The target is a MarR family transcriptional regulator from Paenibacillus.

Target sequence: MIKGANHISEQIHFVSILQKSYIQKQLSKIELNEIQARTINYILTHPGTIQRDLAQYLGKQDATITNILKNLEKGKYITRKITVGNERQKQLYLTEGGEKLAELIQNIFFDLEKVILSSLSNSEINNLMNGLKKVSHDLEQNT

Starting nanobody, numbered sequentially along its chain: QVQLQESGGGLVQAGGSLRLSCAASGNIRALLVMGWYRQAPGKEREFVAAIRSSGSTDYADSVKGRFTISRDNAKNTVYLQMNSLKPEDTAVYYCASFFNYYWGQGTQVTVSS

Predicted complex (target, then binder):
């Protein structure tokens, strides 16, 4: 755990690590990792997506996505359907079990949001959000 | 693939009540955690209330005891009952799925003193 940061950039990094640790700890209780969870949520919101679009969204190589999809299919959380005339691009859908898992995943991320919101006043939340947006804008322009 | 449409906003005197509705259409199976957010002039959007498909709810501290979120799964509609309204509740209210993937267009609530 990183502690004692004296600079805003180090504080942002430190909080990001804590959030990641919280999420991974909660996901492990339902036998998932973060990549699997984001895969399930993406398929929920993009039914019929293909592996290439999922890989692009997650920023991962196809081999990594192939392994994730095999594990999720073995767990009966997703199904694949062959597009008529294009058997190389299978469409991905959640099963009923996958949709129930997606709800557990969304609850975990929502619980993190509640922890963050409970730490701050409404005024502090507003100022923090505004500040983070300004910093993000300037960082995007300088890269 | 999901459309959210808010209604029920308007002008009301302080202490009054309004009921907002959010009708959903399209891929409604993706709407697992639904909520209301609001944005006052010059401020960022803030969380107001959320309801899960199970029916369990969460509220921002500023609205606890005054606002009630509910869900009618048969009508694919989420409601926000707003009682004891205050001028600081004046904002555009947005219906949204959690993680901000789907948003409505917003409905104006104005509370006059």
């Amino acid at each position: 755990m990183i502690k004692g940061a004296n600079h805003i950039s180090e504080q942002i990094h430190f909080v990001s690590i804590l959030q990641k640790s919280y999420i991974q700890k909660q996901l492990s209780k339902i036998e998932l990792n973060e990549i699997q969870a984001r895969t399930i949520n993406y398929i929920l919101t993009h039914p019929g997506t293909i592996q290439r679009d999922l890989a692009q969204y997650l920023g991962k190589q196809d081999a990594t996505i192939t392994n994730i999809l095999k594990n999720l299919e073995k767990g009966k959380y997703i199904t694949r359907k062959i597009t008529v005339g294009n058997e190389r691009q299978k469409q991905l859908y959640l099963t009923e079990g996958g949709e129930k898992l997606a709800e557990l995943i969304q609850n975990i991320f929502f619980d993190l949001e509640k922890v963050i919101l409970s730490s701050l006043s409404n005024s502090e939340i507003n100022n923090l959000m505004n500040g983070l947006k300004k910093v993000s804008h300037d960082l995007e322009q300088n890269t | 693939q999901v459309q959210l449409q808010e209604s029920g906003g308007g002008l009301v005197q302080a202490g009054g009540s309004l009921r907002l509705s959010c009708a959903a259409s399209g891929n409604i199976r993706a709407l697992l955690v639904m909520g209301w957010y609001r944005q006052a002039p010059g401020k960022e959007r803030e969380f107001v209330a959320a309801i899960r498909s199970s029916g369990s709810t969460d509220y921002a501290d500023s609205v606890k005891g005054r606002f009630t979120i509910s869900r009618d799964n048969a009508k694919n509609t989420v409601y926000l009952q707003m009682n004891s309204l205050k001028p600081e509740d004046t904002a555009v209210y947005y219906c949204a799925s959690f993680f901000n993937y789907y948003w409505g267009q917003g409905t104006q609530v104005t509370v006059s003193s």

Every structure and binding outcome described here is a computational prediction, not a measurement.

The first mutant carries p.Asn27Tyr in CDR1 of the starting nanobody, which has no reliable pose on the target and so no contacts to assign. True or false: mutant and parent are predicted to bind about equally? True. The pose remains uncertain with the larger, aromatic side chain, and the parent keeps Asn27.

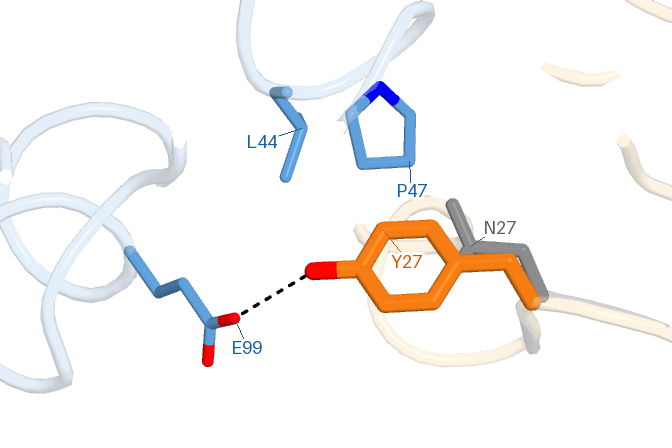
The p.Asn27Tyr edit, with the old side chain in gray, the new one in orange, and target residues Leu44, Pro47 and Glu99 in blue. Dashes in these pictures mark polar contacts in a single prediction; the text counts only contacts that most of the models share.

Does p.Leu32Arg, which puts a positive charge at a hydrophobic CDR1 position, make the modelled association less stable? No, predicted stability is about the same. Neither design can be placed well enough to show why, and Leu32 stays.

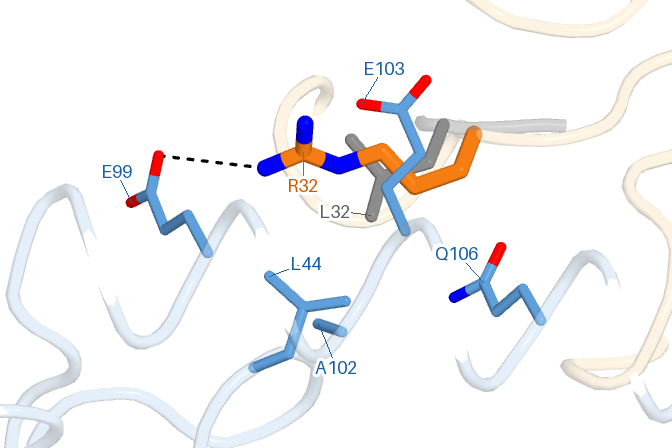
The p.Leu32Arg edit beside target Leu44, Glu99, Ala102, Glu103 and Gln106.

The edit p.Arg29Asp reverses a charge in CDR1, where the parent's contacts are still undefined. Is this mutant expected to bind worse than the parent? Yes, worse. It also lacks a dependable pose, so contacts cannot explain the result, though a preference for positive charge here is plausible. Arg29 stays.

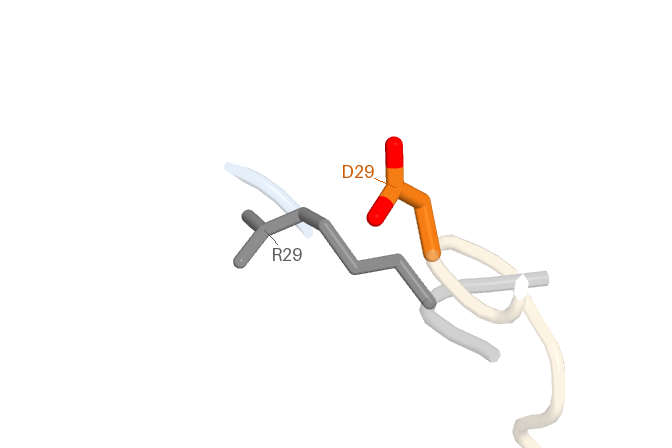
The p.Arg29Asp edit, with the parent laid onto the mutant's pose and no target residue near enough to draw.

In CDR2, p.Ser54Asp replaces a small hydroxyl side chain with a carboxylate. Is it true that mutant and parent bind about equally in the prediction? No, the mutant is predicted to bind better, and it becomes the parent. A defined pose now emerges, yet Asp54 only grazes target Glu103, another acid. That contact does not account for the gain, which may be indirect.

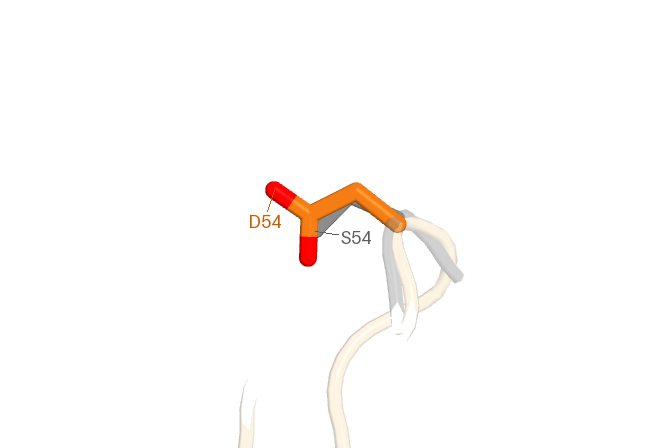
The p.Ser54Asp edit, with no target residue close enough to be shown.

The next mutant combines p.Ala30Ile in CDR1 with p.Arg52Tyr in CDR2. Ala30 rests against target Leu44 and Thr45. Arg52 hydrogen-bonds to target Asn107, lies against Phe110 and forms a salt bridge with Asp111, although the like charge of Lys114 is nearby. Do these edits destabilize the modelled complex? Yes, greatly, and both are dropped. The defined pose is lost. Tyrosine cannot replace the salt bridge, and isoleucine may crowd a site that suits alanine, but this mutant cannot separate the two effects.

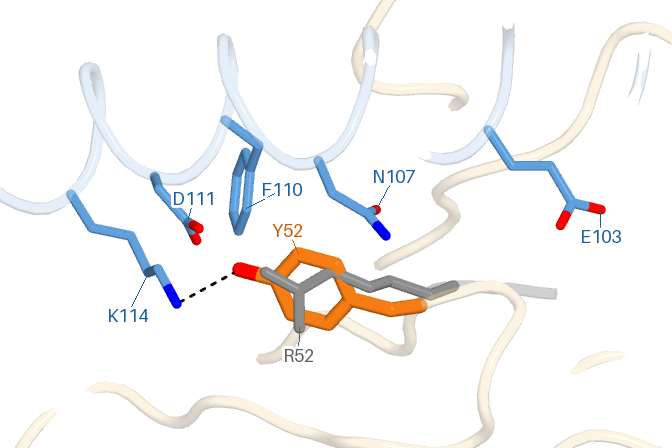
The p.Arg52Tyr edit among target Glu103, Asn107, Phe110, Asp111 and Lys114.

With p.Leu32Pro, CDR1 gives up a leucine that touches target Leu44, Ala102, Glu103 and Gln106. Is predicted binding worse than the parent's? Yes, and the parent stands. The mutant has no reliable placement. Proline restricts the backbone and lacks an amide hydrogen, so it may distort the loop.

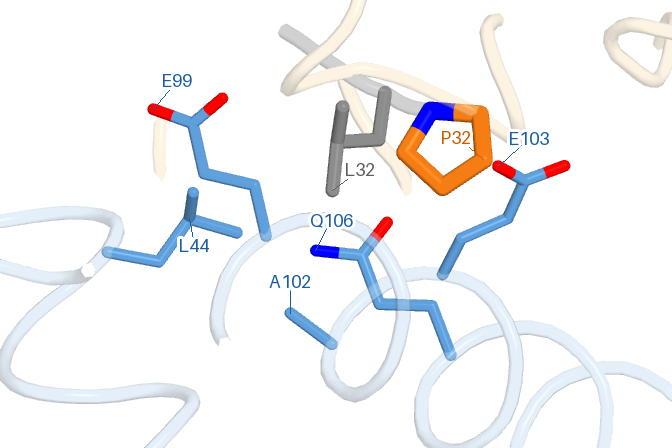
The p.Leu32Pro edit with target Leu44, Glu99, Ala102, Glu103 and Gln106.

Now p.Leu32Met changes that same leucine, while p.Arg52His replaces the arginine that meets target Asn107, Phe110 and Asp111. True or false: computed binding is about unchanged? False, it is worse, and neither edit is kept. The pose becomes uncertain. Histidine is shorter than arginine and mostly neutral, making a lost salt bridge a reasonable suspect, though methionine may contribute.

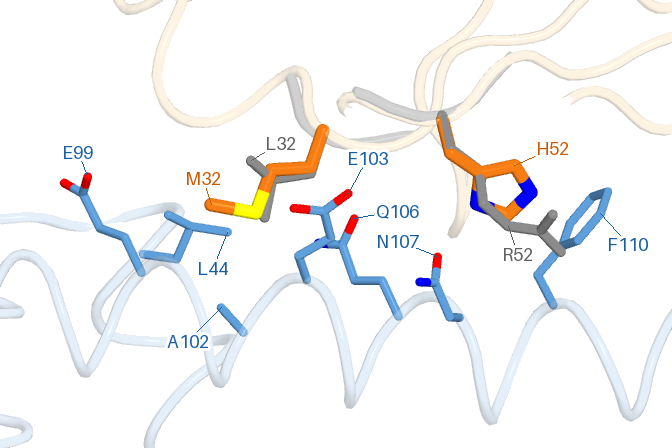
The p.Leu32Met and p.Arg52His edits with target Leu44, Glu99, Ala102, Glu103, Gln106, Asn107 and Phe110.

Two CDR3 edits come together, p.Phe98Leu and p.Tyr102His. Phe98 presses against target Phe110 and Glu113, and Tyr102 hydrogen-bonds to the backbone of target Thr45. Does the pair make the predicted association less stable? Yes, so the parent is retained. No trustworthy pose remains. Leucine may cover target Phe110 less well than a ring does, or histidine may suit its site poorly, and neither edit can be singled out.

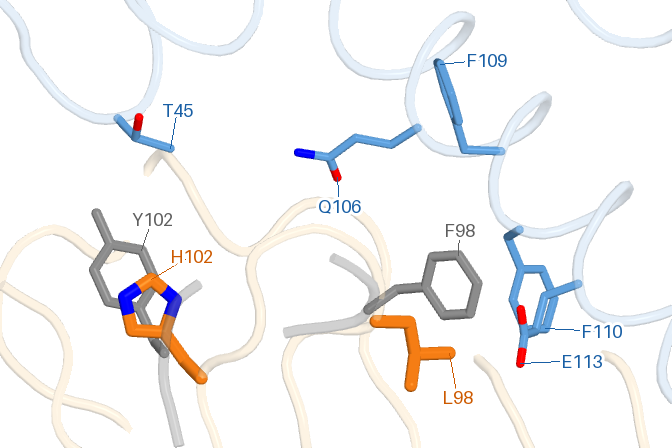
The p.Phe98Leu and p.Tyr102His edits near target Thr45, Gln106, Phe109, Phe110 and Glu113.

The edit p.Asp58Leu removes a CDR2 aspartate that contacts target Phe110 and forms a salt bridge with target Lys114. Is this mutant expected to be the poorer binder? Yes, and Asp58 stays. The mutant cannot be placed with confidence. Leucine is similar in size but uncharged, which suggests that pairing with the lysine matters more here than added hydrophobic surface.

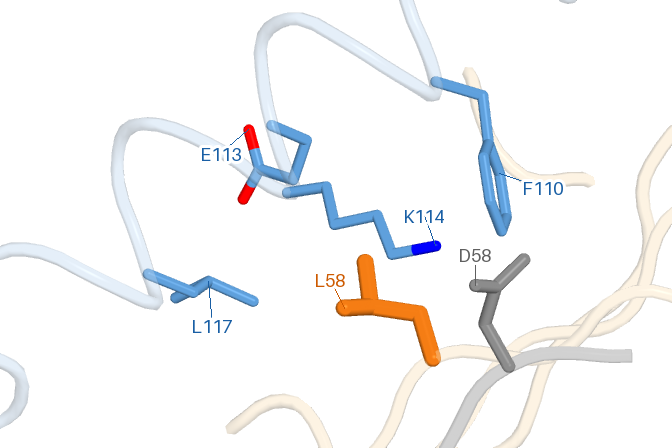
The p.Asp58Leu edit beside target Phe110, Glu113, Lys114 and Leu117.

Back in CDR3, p.Phe99Glu is paired with p.Tyr102Ser. Phe99 lies against target Asn41, Gln106 and Phe109, while Tyr102 bonds to the backbone of target Thr45. Is it true that predicted binding stays about level? No, it is far worse, and both edits are discarded. The pose is no longer defined. Burying a carboxylate against target Phe109 would probably be costly, although the serine's share of the loss is unknown.

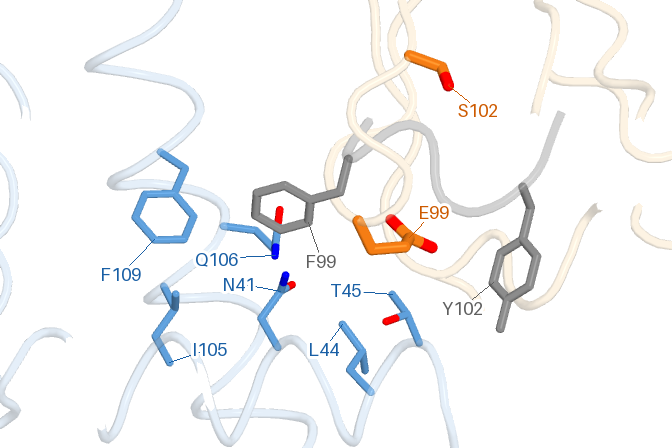
The p.Phe99Glu and p.Tyr102Ser edits with target Asn41, Leu44, Thr45, Ile105, Gln106 and Phe109.

On its own, p.Arg52Asn shortens and neutralizes the side chain that reaches target Asn107, Phe110 and Asp111. Does it weaken the modelled association? Yes, by a large margin, and Arg52 is retained. The mutant has no dependable pose. This single edit isolates the position and agrees with the mutants containing tyrosine or histidine there: arginine's reach and its charge pairing with target Asp111 appear hard to replace.

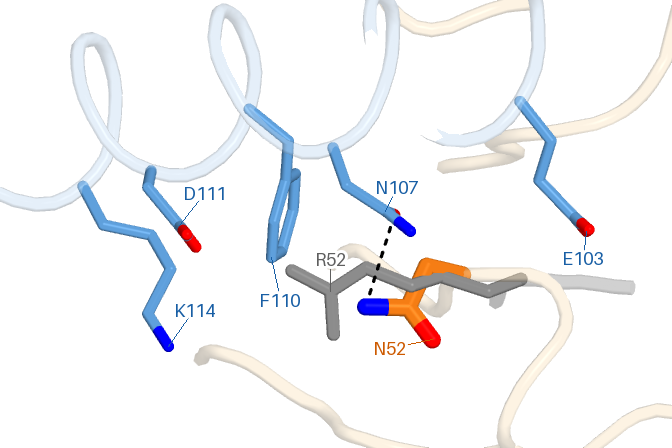
The p.Arg52Asn edit among target Glu103, Asn107, Phe110, Asp111 and Lys114.

The edit p.Phe99Leu exchanges the ring touching target Asn41, Gln106 and Phe109 for a smaller aliphatic group. Is the mutant worse at binding in the prediction? No, it is better, and it becomes the parent. Leu99 keeps the contacts with Gln106 and Phe109 but not Asn41, and binder Val33 now meets target Phe110. A smaller residue that is still hydrophobic, as glutamate is not, may let the neighbouring loops settle closer.

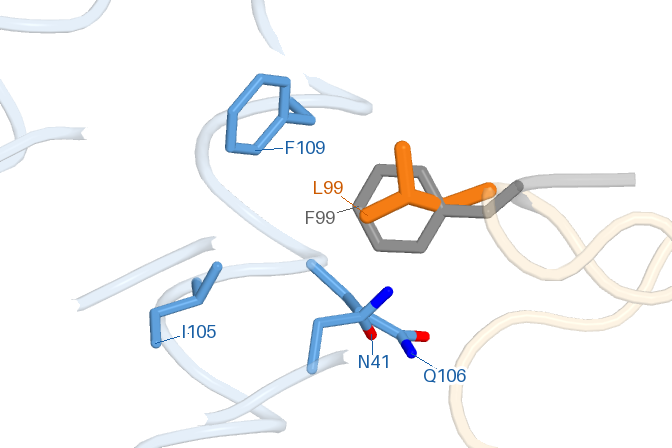
The p.Phe99Leu edit beside target Asn41, Ile105, Gln106 and Phe109.

Next, p.Val33Ile in CDR1 accompanies p.Tyr102Arg in CDR3. In this parent Val33 sits against target Phe110, and Tyr102 only brushes target Thr45. True or false: the two designs are expected to bind about equally? False, the mutant is predicted to bind better, and both edits carry forward. Ile33 reaches target Gln106 as well as Phe110, while Arg102 makes no lasting contact. Isoleucine's extra carbon may fill a gap, but an indirect benefit from arginine cannot be excluded.

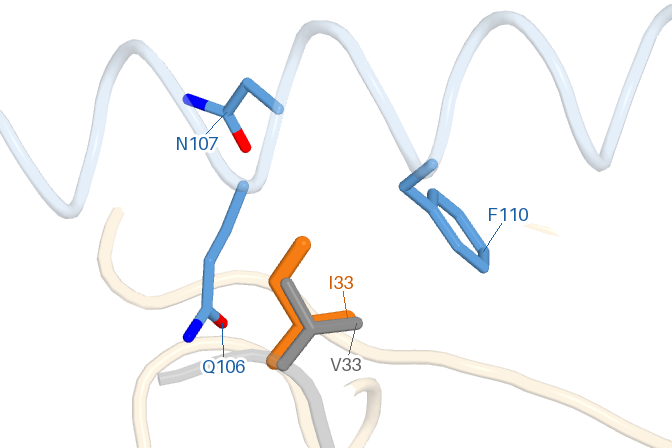
The p.Val33Ile edit with target Gln106, Asn107 and Phe110.

The edit p.Leu32Val shortens the CDR1 side chain that touches target Leu44, Ala102, Glu103 and Gln106. Does the computed association become less stable? No, it becomes more stable, and this mutant is the new parent. Val32 retains only Glu103 and Gln106, so broader contact is not the explanation. A compact, branched residue may fit the loop better without imposing proline's backbone constraints.

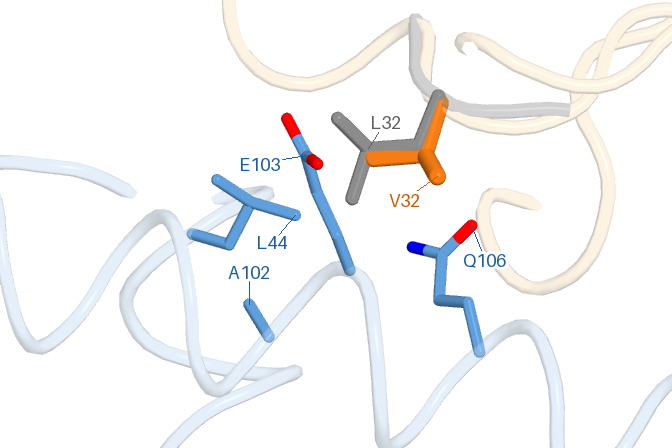
The p.Leu32Val edit near target Leu44, Ala102, Glu103 and Gln106.

Another mutant joins p.Arg29Tyr with p.Phe98Trp. Arg29 forms a salt bridge with target Glu99, and Phe98 now contacts target Phe109, Phe110 and Glu113. Is predicted binding worse than the parent's? Yes, much worse, and neither edit is kept. Tyr29 touches target Leu44 and Glu99 without a salt bridge, and Trp98 loses Phe109. Binder Leu99 gains target Thr45, but binder Asn27 leaves target Pro47 and binder Ala30 leaves target Leu44 and Thr45. The missing charge, the bulkier ring or both may unseat CDR1.

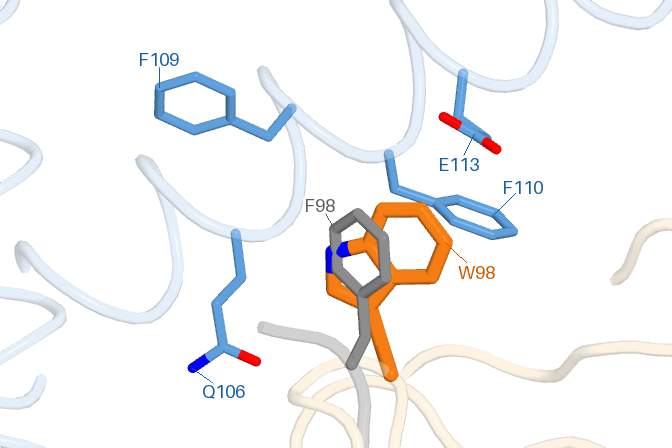
The p.Phe98Trp edit beside target Gln106, Phe109, Phe110 and Glu113.

The single edit p.Arg29Leu puts a hydrophobic residue in place of the arginine paired with target Glu99. Is it true that mutant and parent have about equal predicted binding? No, the mutant's is worse, and Arg29 stays. Leu29 finds no steady partner. Binder Leu31 gains contacts with target Leu44 and Glu99 and hydrogen-bonds through its backbone to target Gln106. However, binder Asn27 loses target Pro47 and its bond to the Leu44 backbone, and binder Ala30 also parts from Leu44. Together with the aspartate and tyrosine mutants, this suggests that the salt bridge helps position CDR1.

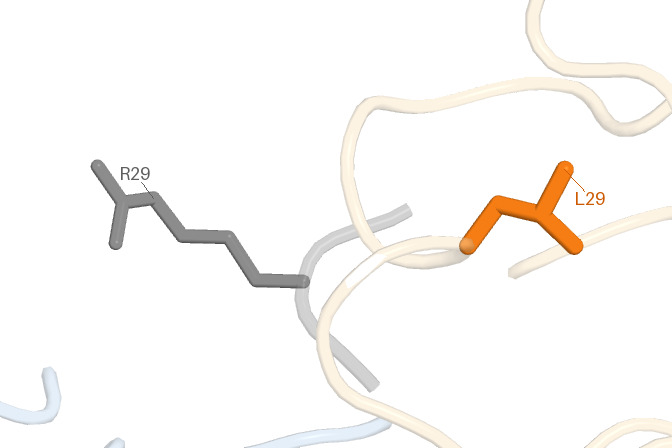
The p.Arg29Leu edit, with the parent superimposed on the mutant's pose and no target residue within drawing distance.

The edits p.Ser53Ala in CDR2 and p.Tyr101Gly in CDR3 both trim side chains. Ser53 scarcely reaches target Glu103, and Tyr101 has no consistent target contact. Do they make the modelled association less stable? No, it becomes more stable, and both are kept. Ala53 rests against Glu103, Gly101 has no steady contact, and the backbone of binder Phe98 gains a hydrogen bond to target Gln106. Alanine may sit more snugly and glycine may let CDR3 adjust, but the credit cannot be divided.

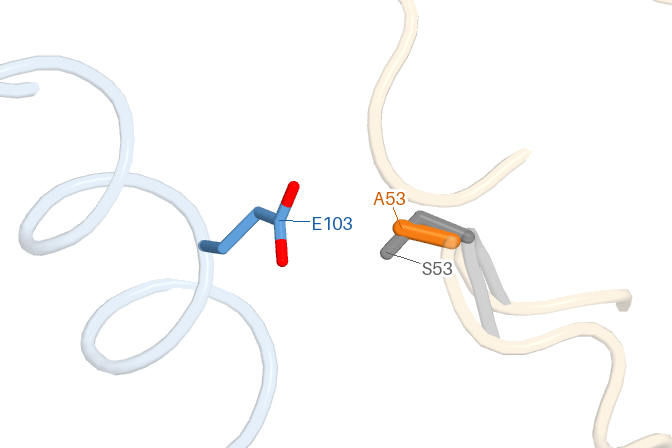
The p.Ser53Ala edit next to target Glu103.

This last mutant is the best design overall, with a confidently modelled interface and far better predicted binding than the start. It carries p.Leu32Val, p.Val33Ile, p.Ser53Ala, p.Ser54Asp, p.Phe99Leu, p.Tyr101Gly and p.Tyr102Arg.

Final sequence: QVQLQESGGGLVQAGGSLRLSCAASGNIRALVIMGWYRQAPGKEREFVAAIRADGSTDYADSVKGRFTISRDNAKNTVYLQMNSLKPEDTAVYYCASFLNGRWGQGTQVTVSS

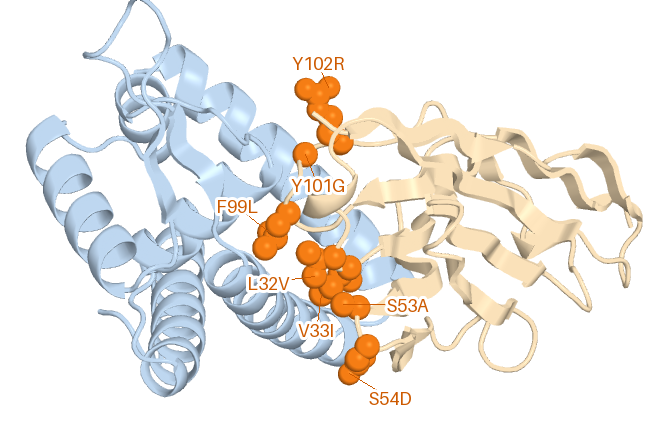
The whole final complex, with the target in pale blue, the binder in pale orange, and side chains that differ from the start as orange spheres.

The predictions favor a binder that covers the target's helical surface around Gln106, Phe109 and Phe110 with hydrophobic side chains of well-matched size: Val32, Ile33, Phe98 and Leu99. Around this patch they favor complementary charges, with binder Arg29 facing target Glu99, binder Arg52 facing target Asp111, and binder Asp58 facing target Lys114. Small binder residues, Ala30 and Ala53, lie against the target helices. Binder Asp54 is favored for reasons its contacts do not reveal, while Ile33, Ala53, Gly101 and Arg102 are supported only as members of paired edits. The framework also takes part, though no mutant tests it: binder Phe47 meets target Phe110 and Leu117, and binder Glu44 pairs with target Lys133.

The same predictions argue against removing the charges at binder positions 29, 52 and 58, or placing proline at 32. Less certainly, because the evidence comes from paired edits, they disfavor extra bulk at 30, leucine or tryptophan at 98, and an acid at 99. What they reward is keeping the salt bridges while making modest adjustments to the hydrophobic fit between them.